The site on the divalent cation tolerance protein CutA poses a problem of matching shapes. Its strands expose nonpolar side chains beside polar backbone and charged loops, so a binder must cover the greasy patches without stranding polar groups.

Target sequence: MDVKLIVFTCSPDVADQITIQAAEHRLASQIYELPVGAHYLWSMPPRVASGVTLVMITRSDLSDELYEIILELCAPELAAIVSLPIEDVHKPYVKWMARYLAH

Starting binder, a helical minibinder: SNDKQNTLLLDKIIALVVAAIIALKIGKLSDESKQILQKAKDQLEPFAKDPKIPEEKRKTAESLIKIIEDILKQ

A model of the two together, with the target as the first chain:
């Protein structure tokens, strides 16, 4: 099984929508959510806002579906998506991914 | 505008470092993933030495460089 992590930052509302869609379509075996500071304070005009970083664990052949969802829901803002291919994933975790993830 | 760009760079690299730590928890980084981290370190090195960058952000960059070095040695 080819595994990768998908990493990006978005607004909390967009992160919730992405998480719901990923769960409904079984596109990620695990999603880590990390609150980040109000980076929009640097925008003009300044805003008080919060952001969220999502780290999604997925099978590599599902990543294109995730990219489409992320880009559509983040629009018109450009999502900077980083992917990290992973090797030698622990066999018990691979077995769980195979049972859960979409076919 | 430069301060916004600097904050965005640091936030992206922090997110990347967290993702790499998660990856090491369940498996190993691929050569492609290691190259991504090396590029992030290369971006941080001039940032950490630039006197136009506030000291707090320069120290954050120095810490991230050390964390990335440790990740890449595994």
């Amino acid at each position: 099984m080819d595994v990768k992590l998908i990493v990006f930052t978005c607004s909390p509302d967009v992160a919730d929508q992405i998480t719901i869609q990923a769960a409904e379509h079984r596109l990620a075996s695990q999603i880590y959510e990390l609150p980040v500071g109000a980076h929009y304070l640097w925008s003009m005009p300044p805003r008080v806002a919060s952001g969220v970083t999502l780290v999604m664990i997925t099978r590599s052949d599902l990543s294109d579906e995730l990219y489409e969802i992320i880009l559509e829901l983040c629009a018109p803002e450009l999502a900077a998506i980083v992917s990290l291919p992973i090797e030698d994933v622990h066999k018990p975790y691979v077995k769980w991914m195979a049972r859960y993830l979409a076919h | 505008s430069n301060d916004k760009q600097n904050t965005l760079l640091l936030d992206k690299i922090i997110a990347l470092v967290v993702a790499a730590i998660i990856a090491l928890k369940i498996g190993k980084l691929s050569d492609e993933s290691k190259q991504i981290l090396q590029k992030a370190k290369d971006q941080l090195e001039p940032f950490a030495k630039d006197p136009k960058i506030p000291e707090e952000k320069r120290k954050t960059a120095e810490s991230l460089i050390k964390i990335i070095e440790d990740i890449l040695k595994q």

None of these binders has been made or assayed, and every structure and outcome is computed. Edits are always to the binder, and the starting design is the first running best.

## Candidate 1

Problem: Binder Leu16 rests against target Leu84, Asp3 has no steady partner, and Lys25 and Lys57 only graze the target. What does D3N + L16A + K25N + K57S do?

Solution: By the model, binding becomes much less likely, with no dependable pose. Alanine may leave Leu84 uncovered, though any of the edits could contribute.

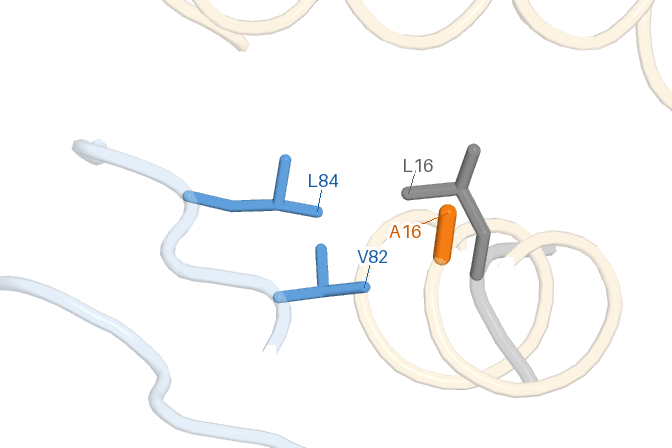
L16A near target Val82 and Leu84, with the old side chain gray, the new one orange and target residues blue. These views use one predicted model apiece and draw its polar contacts as dashes; some don't hold up in repeat predictions, and the text doesn't count them.

## Candidate 2

Problem: Binder Ile22 sits among target Leu5, Tyr32 and Val55, while Ser30 hydrogen-bonds to target Pro85. How does I22F + S30A fare?

Solution: It is far less likely to bind, by the model. Phe22 loses Leu5, and Ala30 loses the hydrogen bonds. Binder Leu29 gains target Leu84, but Leu16, Glu32 and Ile36 lose their contacts. The bulky ring may unseat the binder.

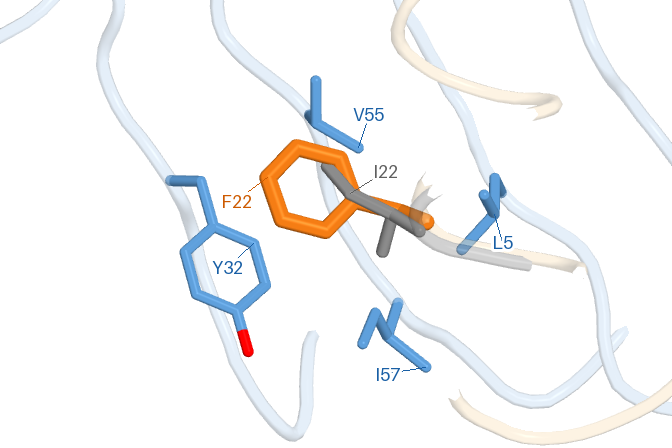
I22F beside target Leu5, Tyr32, Val55 and Ile57.

## Candidate 3

Problem: Binder Asp3 is unpartnered, and Ser30 lies against target Pro85 and Glu87. What follows from D3E + S30E?

Solution: The model finds binding much less likely and cannot place the binder reliably. Glu30 may be repelled by target Glu87.

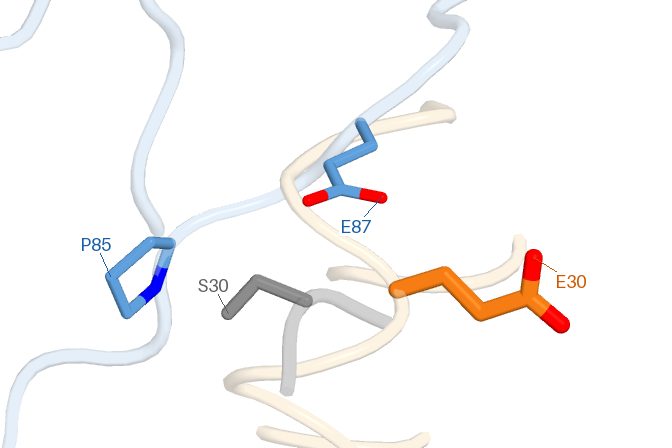
S30E overlaid on the earlier pose, by target Pro85 and Glu87.

## Candidate 4

Problem: Binder Ser33 and Ile36 touch target Leu84, and Ser33 hydrogen-bonds to the Pro85 backbone. What about S33V + I36V?

Solution: Predicted binding is far less likely, and the pose is uncertain. Val33 has no hydroxyl to offer, and the shorter Val36 may not reach Leu84.

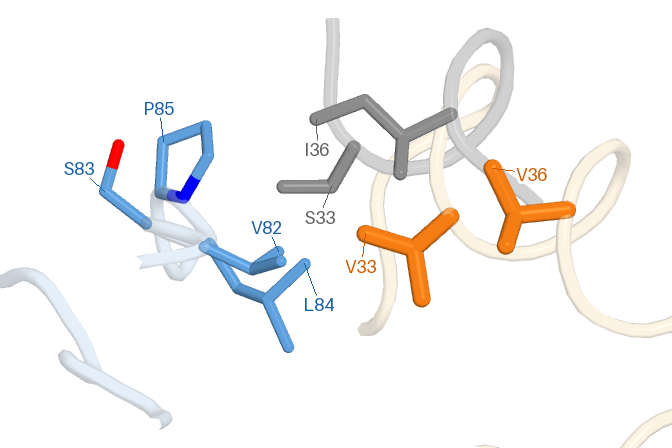
S33V + I36V near target Val82, Leu84 and Pro85.

## Candidate 5

Problem: Binder Ile26 nestles against target Ile57, Ile86 and Tyr93, its backbone bonded to His90, while Glu32 touches target Pro85. How does I26A + E32I compare?

Solution: This candidate is much less likely to bind, by the model, and has no convincing pose. Alanine probably leaves a hollow in the hydrophobic cluster.

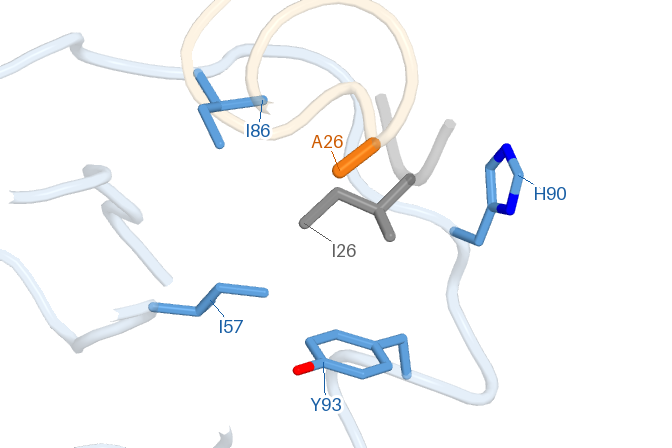
I26A overlaid on the earlier pose, among target Ile57, Ile86, His90 and Tyr93.

## Candidate 6

Problem: Binder Leu16 covers target Leu84, and Lys28 forms a salt bridge with target Asp88. What does L16E + K28M bring?

Solution: The modelled chance of binding falls sharply, with no settled pose. Putting charge on a nonpolar patch and removing the salt bridge could both be costly.

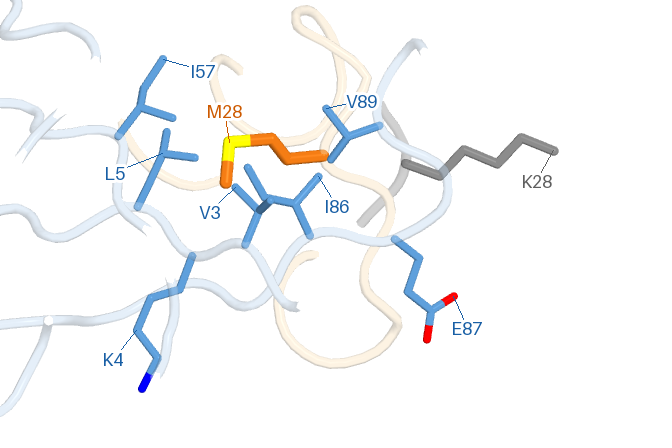
K28M overlaid on the earlier pose, near target Leu5, Ile86 and Glu87.

## Candidate 7

Problem: Binder Ala15, Ala20 and Lys25 barely reach the target, whereas Ile26 meets target Ile57, Ile86 and Tyr93. What is the effect of A15V + A20L + K25L + I26F?

Solution: Binding is far less likely, by the model, and no reliable pose emerges. The added bulk may crowd the first helix off the target. Both alanine and phenylalanine at 26 accompany losses, hinting that size matters.

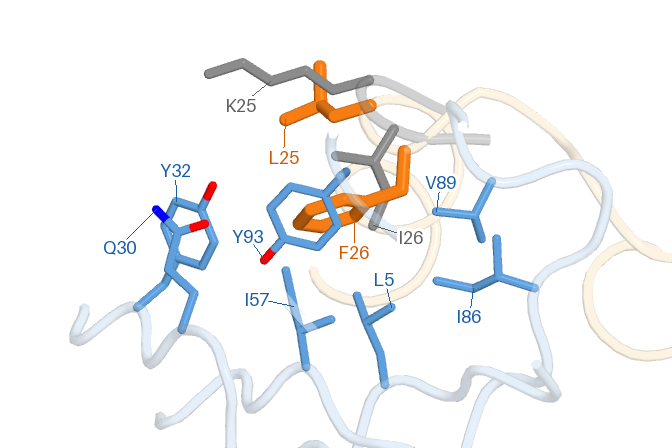
I26F + K25L overlaid on the earlier pose, near target Tyr32, Ile57, Ile86 and Tyr93.

## Candidate 8

Problem: Binder Lys28 pairs with target Asp88, Glu32 touches Pro85, Lys57 brushes Trp42, and Lys12 is free. How does K12E + K28W + E32M + K57E do?

Solution: The model rates it much less likely to bind and leaves its placement unresolved. The salt bridge is again impossible, and the added negative charge may suit an acidic target poorly.

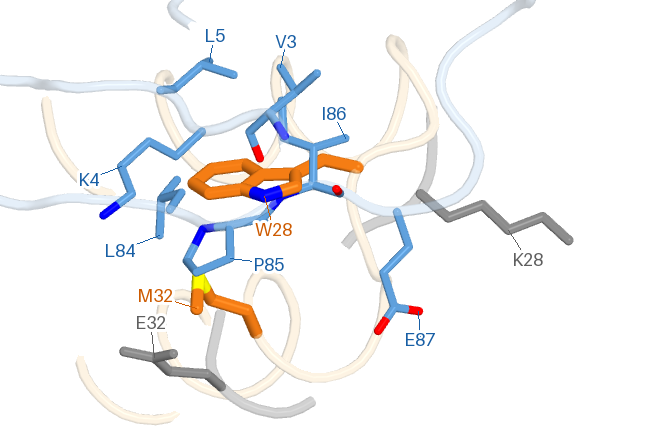
K28W + E32M overlaid on the earlier pose, near target Leu84, Pro85 and Glu87.

## Candidate 9

Problem: Binder Asp11 and Ser30 hydrogen-bond to target His39 and Pro85 respectively, Lys57 skims Trp42, and Leu8 is unpartnered. What comes of L8Q + D11I + S30A + K57L?

Solution: It is more likely to bind, by the model, and becomes the running best. Ile11 trades His39 for target Val36, plausibly extending the hydrophobic contact, though no edit is isolated. Gln8 and Leu57 have no steady partners. Ala30 keeps the backbone bond to Pro85, so the hydroxyl seems dispensable, which points toward Phe22 as the trouble in candidate 2.

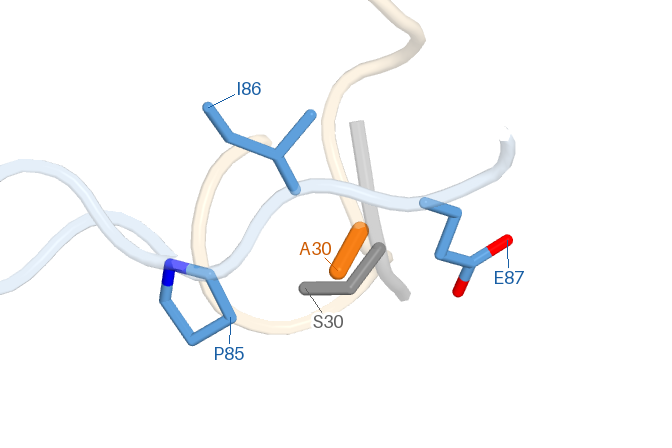
S30A beside target Pro85, Ile86 and Glu87.

## Candidate 10

Problem: Binder Ala19 lies against target Val7 and Val55, and Glu32 against Pro85. How does A19L + E32S change things?

Solution: By the model, binding is much less likely, with no trustworthy pose. The helix probably approaches the strands too closely to admit leucine.

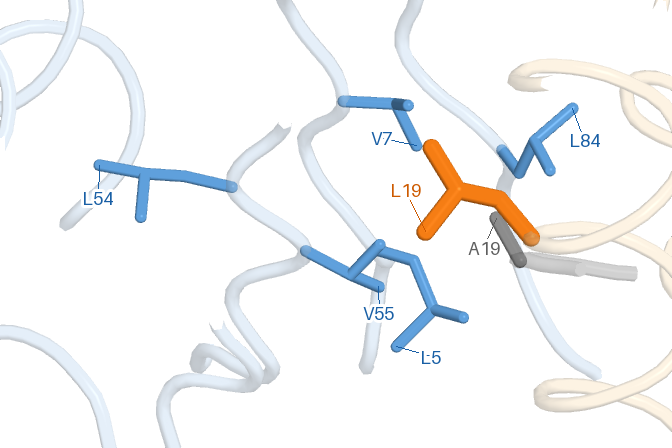
A19L overlaid on the earlier pose, near target Leu5, Val7 and Val55.

## Candidate 11

Problem: Binder Ile11 touches target Val36, and Leu16 touches target Leu84. What does I11F + L16E yield?

Solution: The predicted likelihood of binding drops steeply, and the pose is undetermined. Glu16 recurs from candidate 6, supporting the idea that charge is unwelcome there. Phe11 cannot be judged separately.

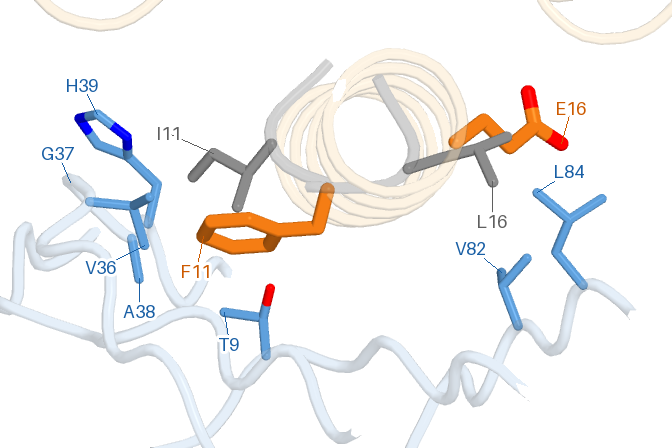
I11F + L16E near target Thr9, Val36, Val82 and Leu84.

## Candidate 12

Problem: Binder Leu16 meets target Leu84, Val18 meets Leu34, Ala19 meets Val7 and Val55, and Glu32 meets Pro85. What about L16Y + V18F + A19L + E32K?

Solution: The model makes this far less likely to bind and finds no firm pose. Enlarging several side chains on the first helix probably overfills the interface.

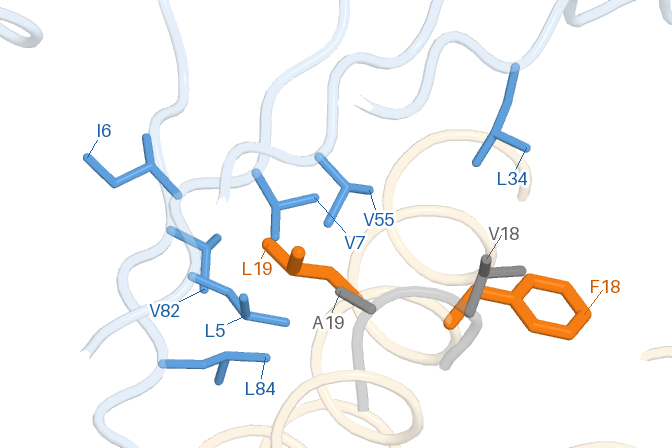
A19L + V18F overlaid on the earlier pose, near target Val7, Leu34 and Val55.

## Candidate 13

Problem: Binder Leu16 lies on target Leu84, while Ile67 has no lasting target contact. How does L16I + I67S fare?

Solution: Binding is more likely, by the model, and this becomes the running best. Ile16 now meets target Val82, while Ser67 stays off the interface. Different branching at the same size may improve the fit, although an indirect effect of Ser67 remains possible.

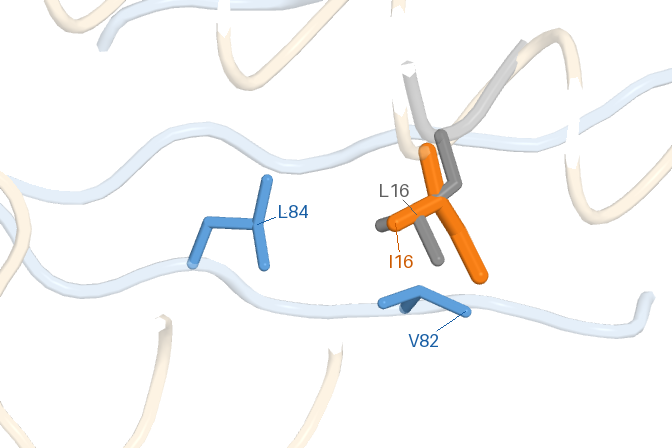
L16I beside target Val82 and Leu84.

## Candidate 14

Problem: Binder Asp3 now hydrogen-bonds to target Trp42, Lys4 sits near the like-charged Arg47, Ile11 touches Thr9 and Val36, and Glu32 touches Pro85. What does D3E + K4R + I11V + E32Q do?

Solution: Though conservative, these edits make binding much less likely, by the model, and leave no credible pose. Val11 may fall short of its partners, or Glu3 may misplace its carboxylate.

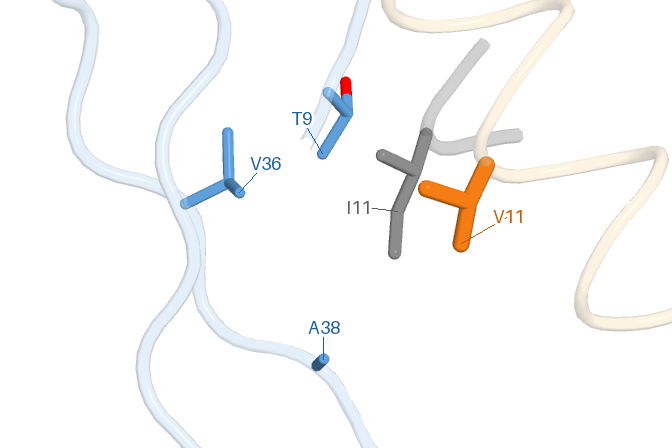
I11V near target Thr9, Val36 and Ala38.

## Candidate 15

Problem: Neither Lys25 nor Glu56 of the binder steadily touches the target. What follows from K25D + E56D?

Solution: Modelled binding is far less likely. Neither aspartate finds a partner, yet the pose shifts and binder Ile36 loses target Val82. Direct contacts do not explain this, but aspartate is a poor helix former and may disturb the fold.

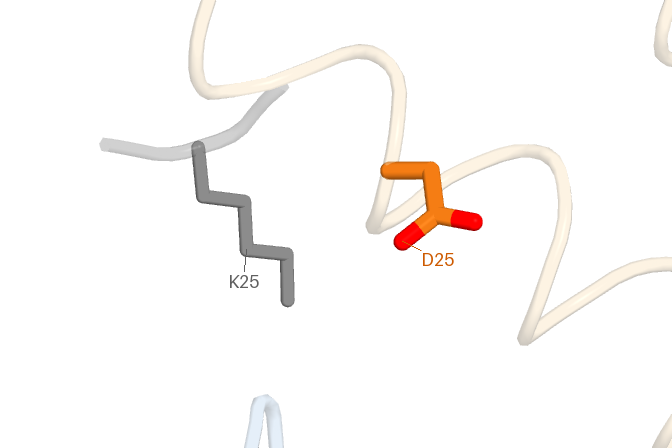
K25D with the old binder overlaid on the new pose, and no target residue close enough to draw.

## Candidate 16

Problem: Binder Thr7 touches target Tyr40, Ile16 touches Val82, Ala30 lies by Pro85 and Glu87, and Lys25 is free. How does T7Q + I16L + K25Q + A30S compare?

Solution: It is less likely to bind, by the model. Gln7 keeps Tyr40, Gln25 stays free, Leu16 returns to Leu84, and Ser30 regains its side-chain bond to Pro85. However, binder Ile26 loses target Ile86, and Ile36 loses Val82. The restored bond apparently cannot offset the looser packing.

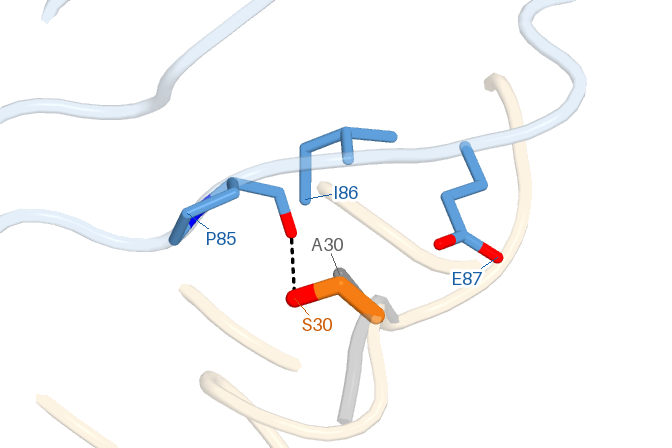
A30S beside target Pro85, Ile86 and Glu87.

## What CutA wants

The best design is candidate 13, which carries L8Q + D11I + L16I + S30A + K57L + I67S. By the model, it is far more likely to bind than the start and has a confident interface.

Final binder: SNDKQNTQLLIKIIAIVVAAIIALKIGKLADESKQILQKAKDQLEPFAKDPKIPEELRKTAESLIKSIEDILKQ

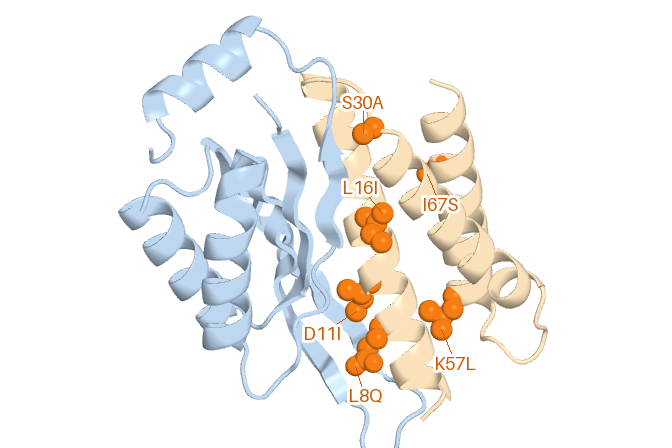
The final complex, with the target pale blue, the binder pale orange and side chains changed from the start as orange spheres.

Because edits always come in groups, the preferences at single positions are inferences. The predictions favor a closely fitted aliphatic face on the binder's first helix: Ile11 against target Thr9 and Val36, Ile16 against Val82, Val18 against Leu34, Ile22 against Leu5, Tyr32 and Val55, and Ile26 against Ile57, Ile86 and Tyr93. Small alanines at 15, 19 and 23 let that helix lie close.

Along the target's Val82 to Asp88 stretch, they favor binder Lys28 for the salt bridge, a small residue at 30 with its backbone bonded to Pro85, Glu32 beside that proline, Ser33 for its hydroxyl and Ile36 for hydrophobic cover. Near the binder's N-terminus, Asp3 and Thr7 engage target Trp42 and Tyr40.

The predictions disfavor aromatic bulk on the first helix, leucine at 19, trimming of the interface isoleucines, glutamate at 16 or 30, and loss of Lys28. Even Lys25, with no steady contact, is replaced only in candidates that fare worse.